Interviewer: The target is the ferric uptake regulation protein Fur, from Eubacteriales: MARKNFSEKREAIYSLIRNTKTHPSAEWVYQQLKDKYPNISLGTVYRNMAMFVEQGLIVSIGTVNGRERFDADTSLHAHFICDECEAVIDLDYLPYDRELDDSVALNTGHSVKNHSVFFHGKCRRCVEKSFI

The starting antibody Fv is: VH: QVQLVQSGAEVKKPGSSVKVSCKASGGNFSDYDYSWVRQAPGQGLEWMGGIYLDEGATNYAQKFQGRVTITADESTSTAYMELSSLRSEDTAVYYCARGEYISIYSQYFDVWGQGTMVTVSS VL: QSVLTQPPSVSGAPGQRVTISCTGGNSNIGAGSLLHWYQQLPGAAPKLLIYGGNKRPSGVPDRFSGSQSGTSASLAITGLQADDEADYYCQSWNYLSLLVFFGGGTQLTVL

Co-folded model of the target and the binder:
């Protein structure tokens, strides 16, 4: 009965990423799945997530403290990265600024596909914790 | 500490098969992937294929497709590589190596077996 | 098609710095793929030396360093010692095809 649960594990990996707003790492996904799938390997998680990136189901949003973070919302939107707690927070109120792409193309002659926006600092929760 | 201990040297005739074992100790065998890499005398490292234990899947280099079979026995924590239709060019040291990941894009080999010399002579 | 290219040999005197290059093709290795390095002493199995382009496993001295830009990587060895005389291999993994590639190897001679 060797490979009975492979497609089930793939679905579980995707469901975890889609259903969390924390922009998880592959390692977090692995740790969440160990209880239900004690035999699951990091390699299985990594290979399935690489496939999801290739298929456009998730996107990499970059590295936070040495770990790549992922988002199942593949739309172009901004993120805030907390330098203290490492949270990655959606900034849904900020619209994508296509005029910035156009300005770069006009002034440089480059063919601009898109841009990403990342803000760094101390998130609201961490600001509140620093008041003693 | 993880160790990979391979079976002993073998002398084979052309046209026969060889099966080399690789026993893992000191770790969770089923949590990792295992590859076989060979080295002919005076030559470089040549990846032959690997097994992804969680999935039970194998992948082989094109050069060895159809001649190599990689298997594993989880109850004994042992990976196996069988190479059939041996030729003199298959004389080499055969290594097993444990696959580890640093990211979704990158696998490396953190632990290597001691190697198994296979000599094919007519 | 991606082939990892290394110089066949390099040499240096004790105490000096040497570098070993590893260059691959861009499309078959994939974006974000990292190159890893192995040292093989005479008569021994390969041993992991550098992983993830620039990381050292425990027990590897800091005079070994790696760097990577795209599909090109470099291994640097400073303070060269006679015991560094070995073969050095770079390695990649294509996450789409699941194929592993080794460079042809570089023989380091310590003069």
């Amino acid at each position: 009965m060797a490979r009975k649960n492979f497609s089930e594990k793939r679905e579980a990996i995707y469901s975890l990423i889609r259903n969390t707003k924390t922009h998880p790492s592959a390692e977090w996904v692995y740790q969440q799945l160990k209880d239900k799938y004690p035999n699951i390997s990091l390699g299985t998680v990594y290979r399935n997530m690489a496939m999801f990136v290739e298929q456009g189901l998730i996107v990499s949003i970059g590295t936070v403290n040495g770990r790549e973070r992922f988002d199942a919302d593949t739309s172009l939107h901004a993120h805030f990265i907390c330098d203290e707690c490492e949270a990655v927070i959606d900034l849904d109120y900020l619209p994508y600024d296509r005029e910035l792409d156009d300005s770069v193309a006009l002034n440089t002659g480059h063919s601009v596909k898109n841009h990403s926006v990342f803000f760094h600092g101390k998130c609201r929760r961490c600001v509140e914790k620093s008041f003693i | 500490q993880v160790q990979l201990v391979q079976s002993g040297a073998e002398v084979k005739k052309p046209g026969s098969s060889v099966k080399v074992s690789c026993k893992a100790s000191g770790g969770n065998f089923s949590d990792y992937d295992y590859s076989w890499v060979r080295q002919a005398p005076g030559q470089g490292l040549e990846w032959m294929g690997g097994i992804y234990l969680d999935e039970g899947a194998t992948n082989y280099a094109q050069k060895f497709q159809g001649r190599v079979t990689i298997t594993a026995d989880e109850s004994t924590s042992t990976a196996y590589m069988e190479l059939s239709s041996l030729r003199s060019e298959d004389t080499a040291v055969y290594y097993c190596a444990r696959g580890e990941y640093i990211s979704i894009y990158s696998q490396y080999f953190d632990v290597w077996g001691q190697g198994t010399m296979v000599t094919v002579s007519s | 098609q991606s082939v990892l290219t290394q110089p066949p040999s390099v040499s240096g005197a004790p105490g000096q710095r040497v570098t070993i290059s590893c260059t691959g093709g861009n499309s078959n290795i994939g974006a974000g793929s990292l190159l890893h390095w192995y040292q093989q002493l005479p008569g021994a199995a390969p041993k992991l030396l550098i992983y993830g382009g620039n990381k050292r496993p425990s027990g590897v001295p800091d005079r070994f360093s790696g760097s990577q830009s795209g599909t090109s990587a470099s291994l640097a060895i400073t303070g060269l010692q006679a015991d560094d005389e070995a073969d050095y291999y770079c390695q990649s993994w294509n996450y789409l095809s699941l194929l592993v590639f080794f460079g042809g190897g570089t023989q380091l001679t310590v003069l």

Designer: Every structure and binding outcome here is a computer prediction, not a measurement.

Interviewer: Numbering each chain sequentially, the first candidate is VH Y52F/I104V/Y105F. How does it fare?

Designer: It is expected to hurt. In the parent sequence, VH Tyr52 rests against target Arg47, VH Ile104 sits among target Tyr46, Met49, Ala50 and Phe70, and VH Tyr105 grazes target Val53, Ser60 and Glu68. The substitutions remove two hydroxyls and a methylene, but without a reliable model of the new complex, I can't say which loss matters.

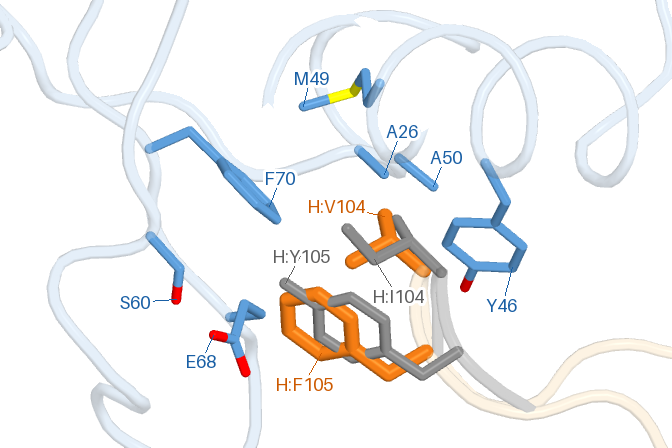
VH I104V/Y105F near target Tyr46, Met49, Glu68 and Phe70, with old side chains gray, new ones orange and target residues blue. Here and below, any dashes link polar atoms that lie close in one sampled model; the description keeps to bonds found in a majority of the models.

Interviewer: What about VH D33L/G56I/S103E?

Designer: This is also expected to hurt, and its placement is uncertain. VH Gly56 and Ser103 only brush the target, whereas VH Asp33 forms a salt bridge with target Arg47. Leucine cannot keep that charge pairing, which is one plausible cost.

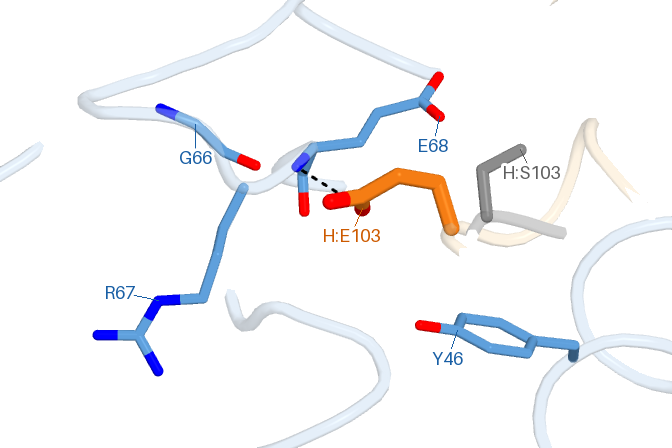
VH S103E beside target Tyr46, Arg67 and Glu68.

Interviewer: And VH Y101F/S103D with VL L96V?

Designer: That is expected to help greatly, and it becomes the parent sequence. VH Phe101 keeps the tyrosine's packing against target Gly43 and Tyr46 but gives up its hydrogen bond to Arg47. VH 103 still skims target Tyr46, VL 96 still lies against target Glu54, and VH Asp54 gains contact with target Ser41. These modest shifts don't readily explain so large a gain.

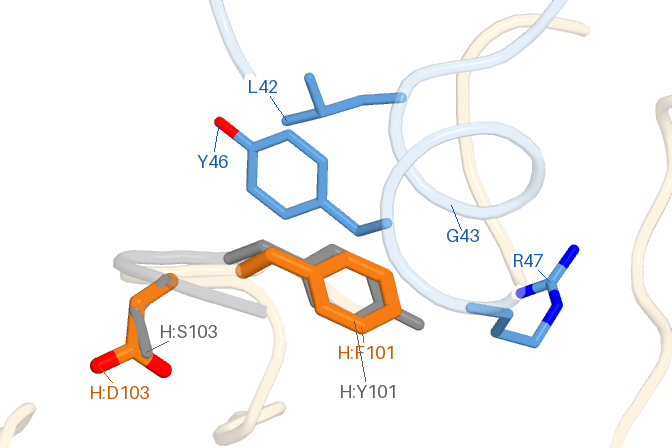
VH Y101F/S103D with target Gly43, Tyr46 and Arg47.

Interviewer: What does VH Y52Q/E100I do?

Designer: It is expected to hurt badly. VH Gln52 stays against target Arg47 and adds a hydrogen bond, while VH Ile100 loses the glutamate's faint contact with target Leu42. Despite some gains elsewhere, the salt bridges from VH Asp31 to target Lys34 and VH Asp54 to target Lys9 disappear. Either substitution could be responsible.

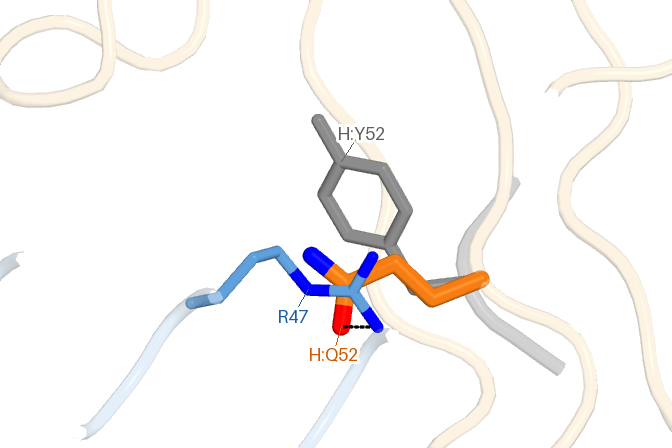
VH Y52Q next to target Arg47.

Interviewer: How does VH F101Y/D103L compare?

Designer: The pair is expected to hurt a great deal. It restores the hydroxyl on the ring lying against target Gly43 and Tyr46, and replaces an acid near that tyrosine with a hydrophobic side chain. No dependable bound structure emerges, so the new contacts are unknown.

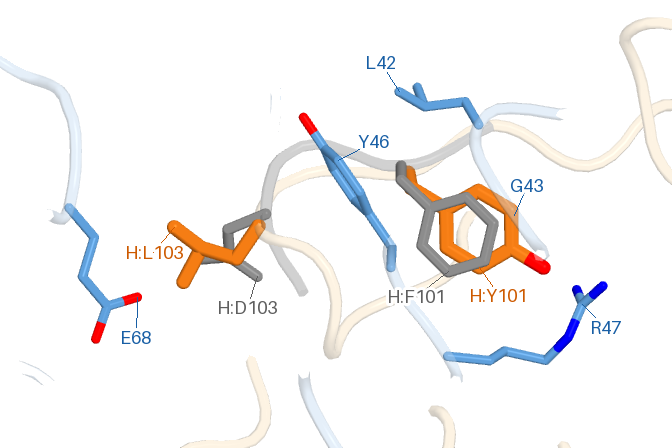
VH F101Y/D103L laid onto the earlier design's pose, near target Gly43, Tyr46 and Arg47.

Interviewer: And VH D103S/I104P?

Designer: Again, it is expected to hurt severely, with no trustworthy placement. Proline restricts the backbone and may fit poorly where VH Ile104 meets the hydrophobic patch around target Met49 and Phe70. The acid at VH 103 goes too, so the causes are entangled.

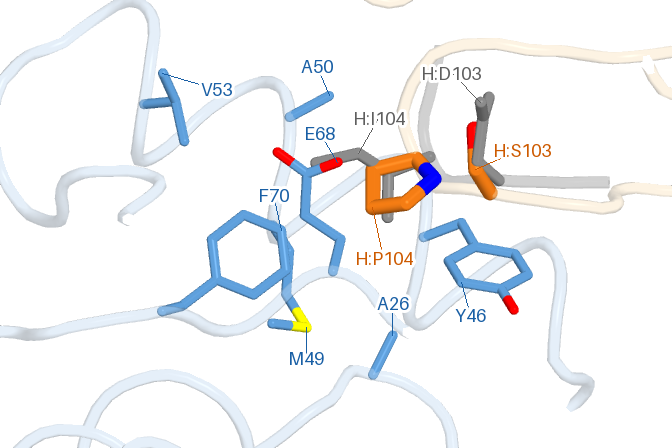
VH D103S/I104P by target Tyr46, Met49, Ala50 and Phe70.

Interviewer: What if those positions take VH D103G/I104V instead?

Designer: That too is expected to hurt substantially, and the binding geometry is unresolved. Valine may fill the same patch less fully than isoleucine, while glycine removes a charge and could loosen CDR-H3. Both explanations are inferences from general chemistry.

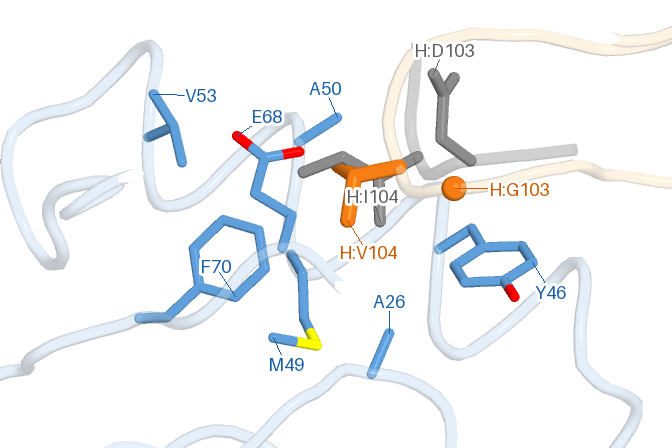
VH D103G/I104V with target Tyr46, Met49, Ala50 and Phe70.

Interviewer: What happens with VH D31G/G56D?

Designer: This candidate is expected to help, and both substitutions carry forward. VH 31 trades its salt bridge with target Lys34 for glancing contact with Ser41 and Leu42, and VH 56 has no stable partner before or after. The contacts don't account for the improvement, though they suggest that bridge is dispensable.

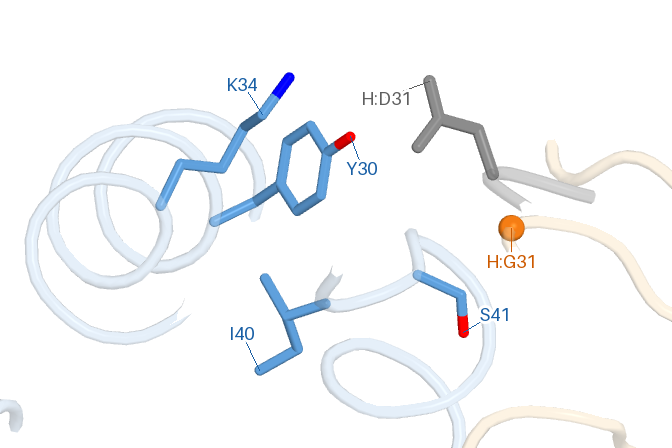
VH D31G near target Lys34, Ile40 and Ser41.

Interviewer: Next is VH F101Y with VL N94D/V96L. What is the prediction?

Designer: It is expected to hurt considerably. VH Tyr101 regains its hydrogen bond to target Arg47, VL 96 remains against target Glu54, and VL 94 stays out of steady contact. Meanwhile, VH Asp54 shifts its packing from target Ile40 and Ser41 to Thr44, where VH Glu55 loses contact. The hydroxyl might disturb how CDR-H2 sits, but the VL substitutions could also contribute.

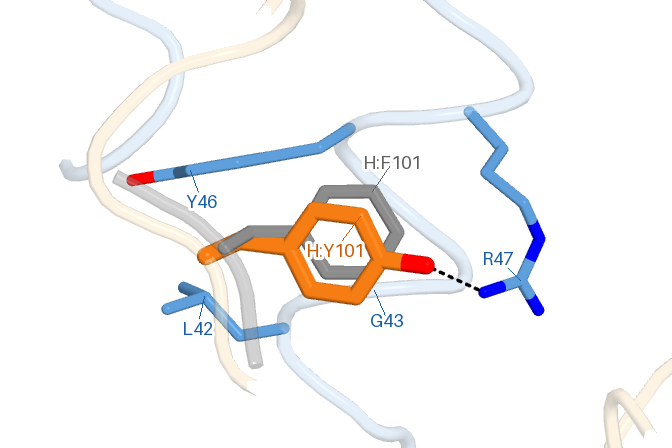
VH F101Y beside target Gly43, Tyr46 and Arg47.

Interviewer: How about VH I102V with VL W93Y?

Designer: Together they are expected to help, giving a new parent sequence. VL Trp93 leans on target Arg47, whereas the smaller tyrosine hardly reaches it. Neither residue at VH 102 engages the target consistently. With no added contact, the reason for the gain is unclear.

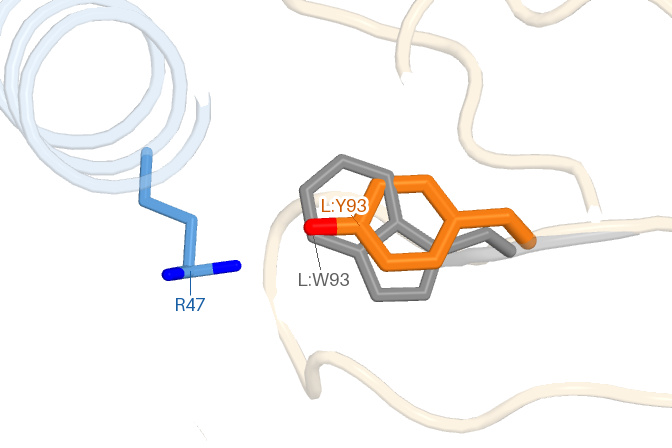
VL W93Y alongside target Arg47.

Interviewer: And VH F101L with VL Y93H?

Designer: These are expected to hurt sharply. VH Leu101 still meets target Tyr46 but no longer covers Gly43, and VL His93 loses the light contact with target Arg47. Glycine leaves the helix surface exposed, and a flat ring may cover it better than a branched side chain.

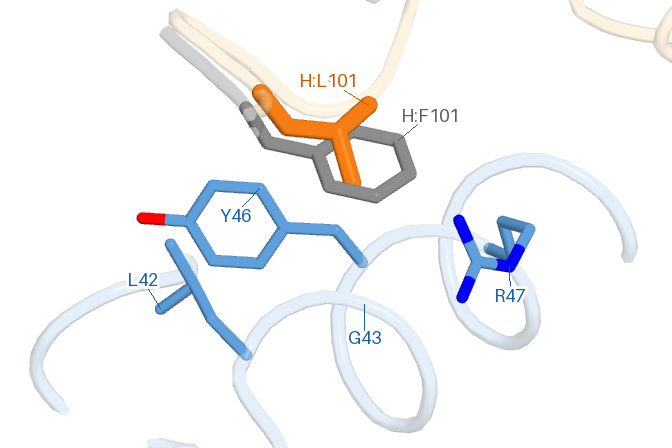
VH F101L with target Gly43, Tyr46 and Arg47.

Interviewer: Where does VH Y52T/D103G/Q107R land?

Designer: It is expected to hurt by a wide margin. VH Thr52 hydrogen-bonds to target Arg47 in place of the tyrosine's packing, and VH 103 still grazes target Tyr46 but lacks its charge. VH Arg107 loses the glutamine's slight contact with target Arg47. A more positive loop may be unwelcome near that arginine.

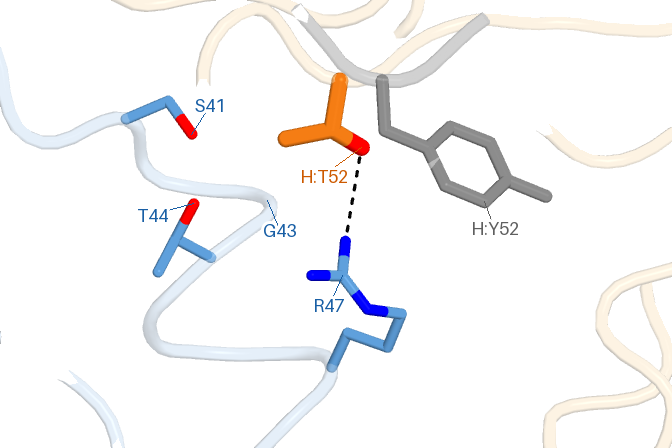
VH Y52T near target Ser41, Thr44 and Arg47.

Interviewer: What of VH E55H/F101K?

Designer: The combination is expected to hurt heavily. In the parent sequence, VH Glu55 rests on target Thr44 and pairs with Arg47, while VH Phe101 covers target Gly43 and Tyr46. Losing an acid and swapping that ring for a positive charge plausibly suits this site poorly, though the modelled complex is too uncertain to show it.

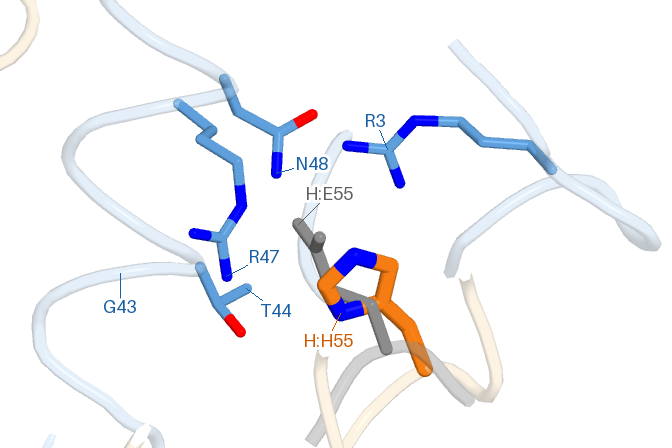
VH E55H laid onto the earlier design's pose, with target Thr44, Arg47 and Asn48.

Interviewer: How does VH G31V/Y52Q do?

Designer: It is expected to make little difference, so the parent sequence stays. Where VH Gly31 only brushes target Ser41, valine settles against both Asn39 and Ser41. VH Gln52 preserves the packing with target Arg47. Glutamine therefore seems tolerable here, which casts suspicion on VH E100I in the earlier pairing, unless the valine is offsetting a cost.

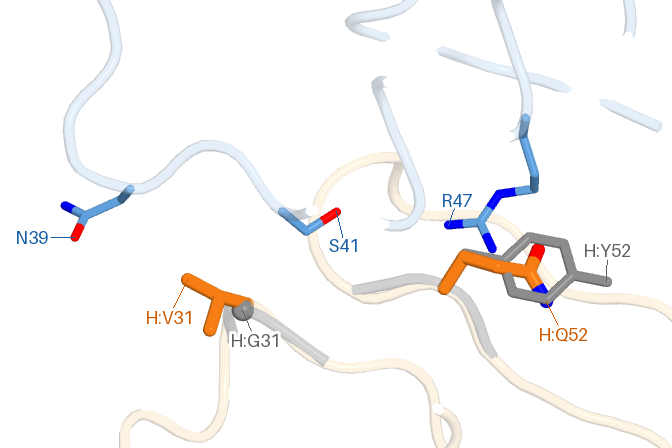
VH G31V/Y52Q with target Asn39, Ser41 and Arg47.

Interviewer: And VH G31K with VL S97T?

Designer: They are expected neither to help nor to hurt, and aren't kept. VH Lys31 reaches target Asn39 and hydrogen-bonds to the backbone of Pro38. VL Thr97 newly skims target Met1, and VH Glu55 picks up target Phe6. Extra contacts evidently need not improve predicted binding.

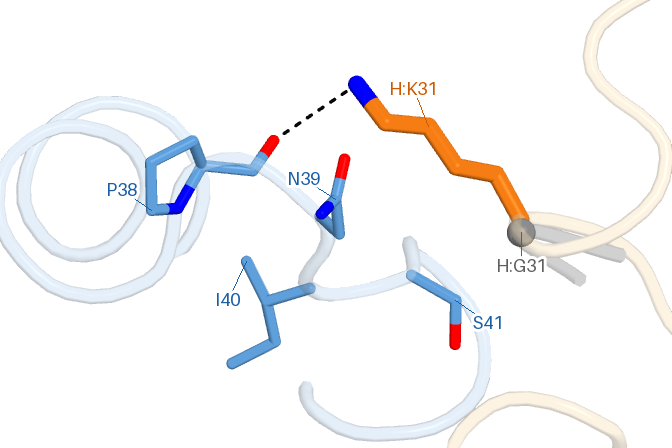
VH G31K beside target Pro38, Asn39 and Ser41.

Interviewer: What comes of VH L53I/E100G?

Designer: The expected effect is neutral, leaving the parent sequence unchanged. VH 53 has no lasting target contact either way, and VH Gly100 drops the marginal one with target Leu42. The glutamate appears unnecessary, so any harm from isoleucine there may reflect its branched, hydrophobic bulk.

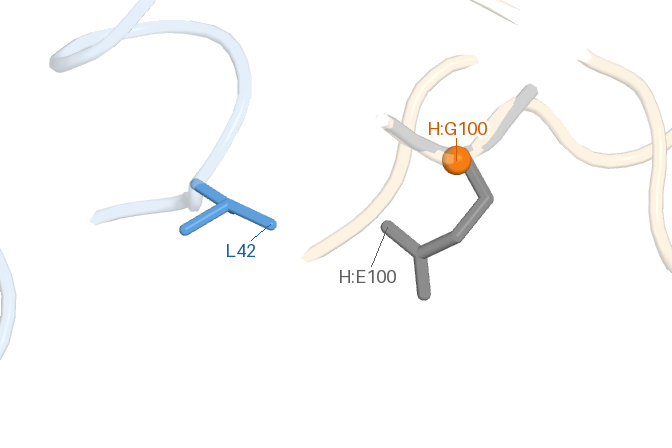
VH E100G next to target Leu42.

Interviewer: Which design is best overall?

Designer: The one carrying VH D31G/G56D/Y101F/I102V/S103D and VL W93Y/L96V. Its interface is confidently modelled, and its predicted binding is far better than at the start.

Its sequence is: VH: QVQLVQSGAEVKKPGSSVKVSCKASGGNFSGYDYSWVRQAPGQGLEWMGGIYLDEDATNYAQKFQGRVTITADESTSTAYMELSSLRSEDTAVYYCARGEFVDIYSQYFDVWGQGTMVTVSS VL: QSVLTQPPSVSGAPGQRVTISCTGGNSNIGAGSLLHWYQQLPGAAPKLLIYGGNKRPSGVPDRFSGSQSGTSASLAITGLQADDEADYYCQSYNYVSLLVFFGGGTQLTVL

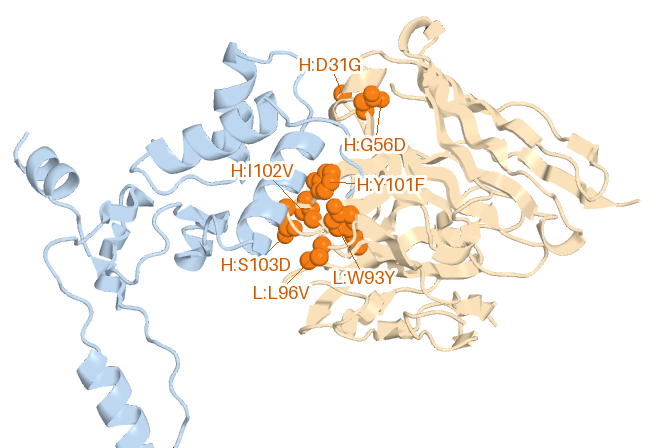
The whole final complex, with the target pale blue, the binder pale orange and side chains that differ from the start as orange spheres.

Interviewer: So what does this target want from a binder?

Designer: The predictions favor surrounding target Arg47 with acids at VH 33 and 55, plus packing from VH Tyr52 and VL Leu98. Another acid, VH Asp54, pairs with target Lys9 and hydrogen-bonds to Thr44 and the Ser41 backbone.

They also favor phenylalanine at VH 101 over target Gly43 and Tyr46, and isoleucine at VH 104 against target Tyr46, Met49, Ala50 and Phe70. Around these, VH Tyr105 hydrogen-bonds to target Glu68, VL Tyr95 meets target Ala50, and VL Val96 meets target Glu54. VH Asp103 seems worth keeping despite its minimal contact, since every candidate that replaces it fares much worse.

They disfavor removing the acids or adding positive charge around target Arg47, replacing VH Phe101, and shortening or kinking VH Ile104. An added hydrogen bond is no assurance of improvement. Because the substitutions all come in groups, each preference for a single residue remains an inference.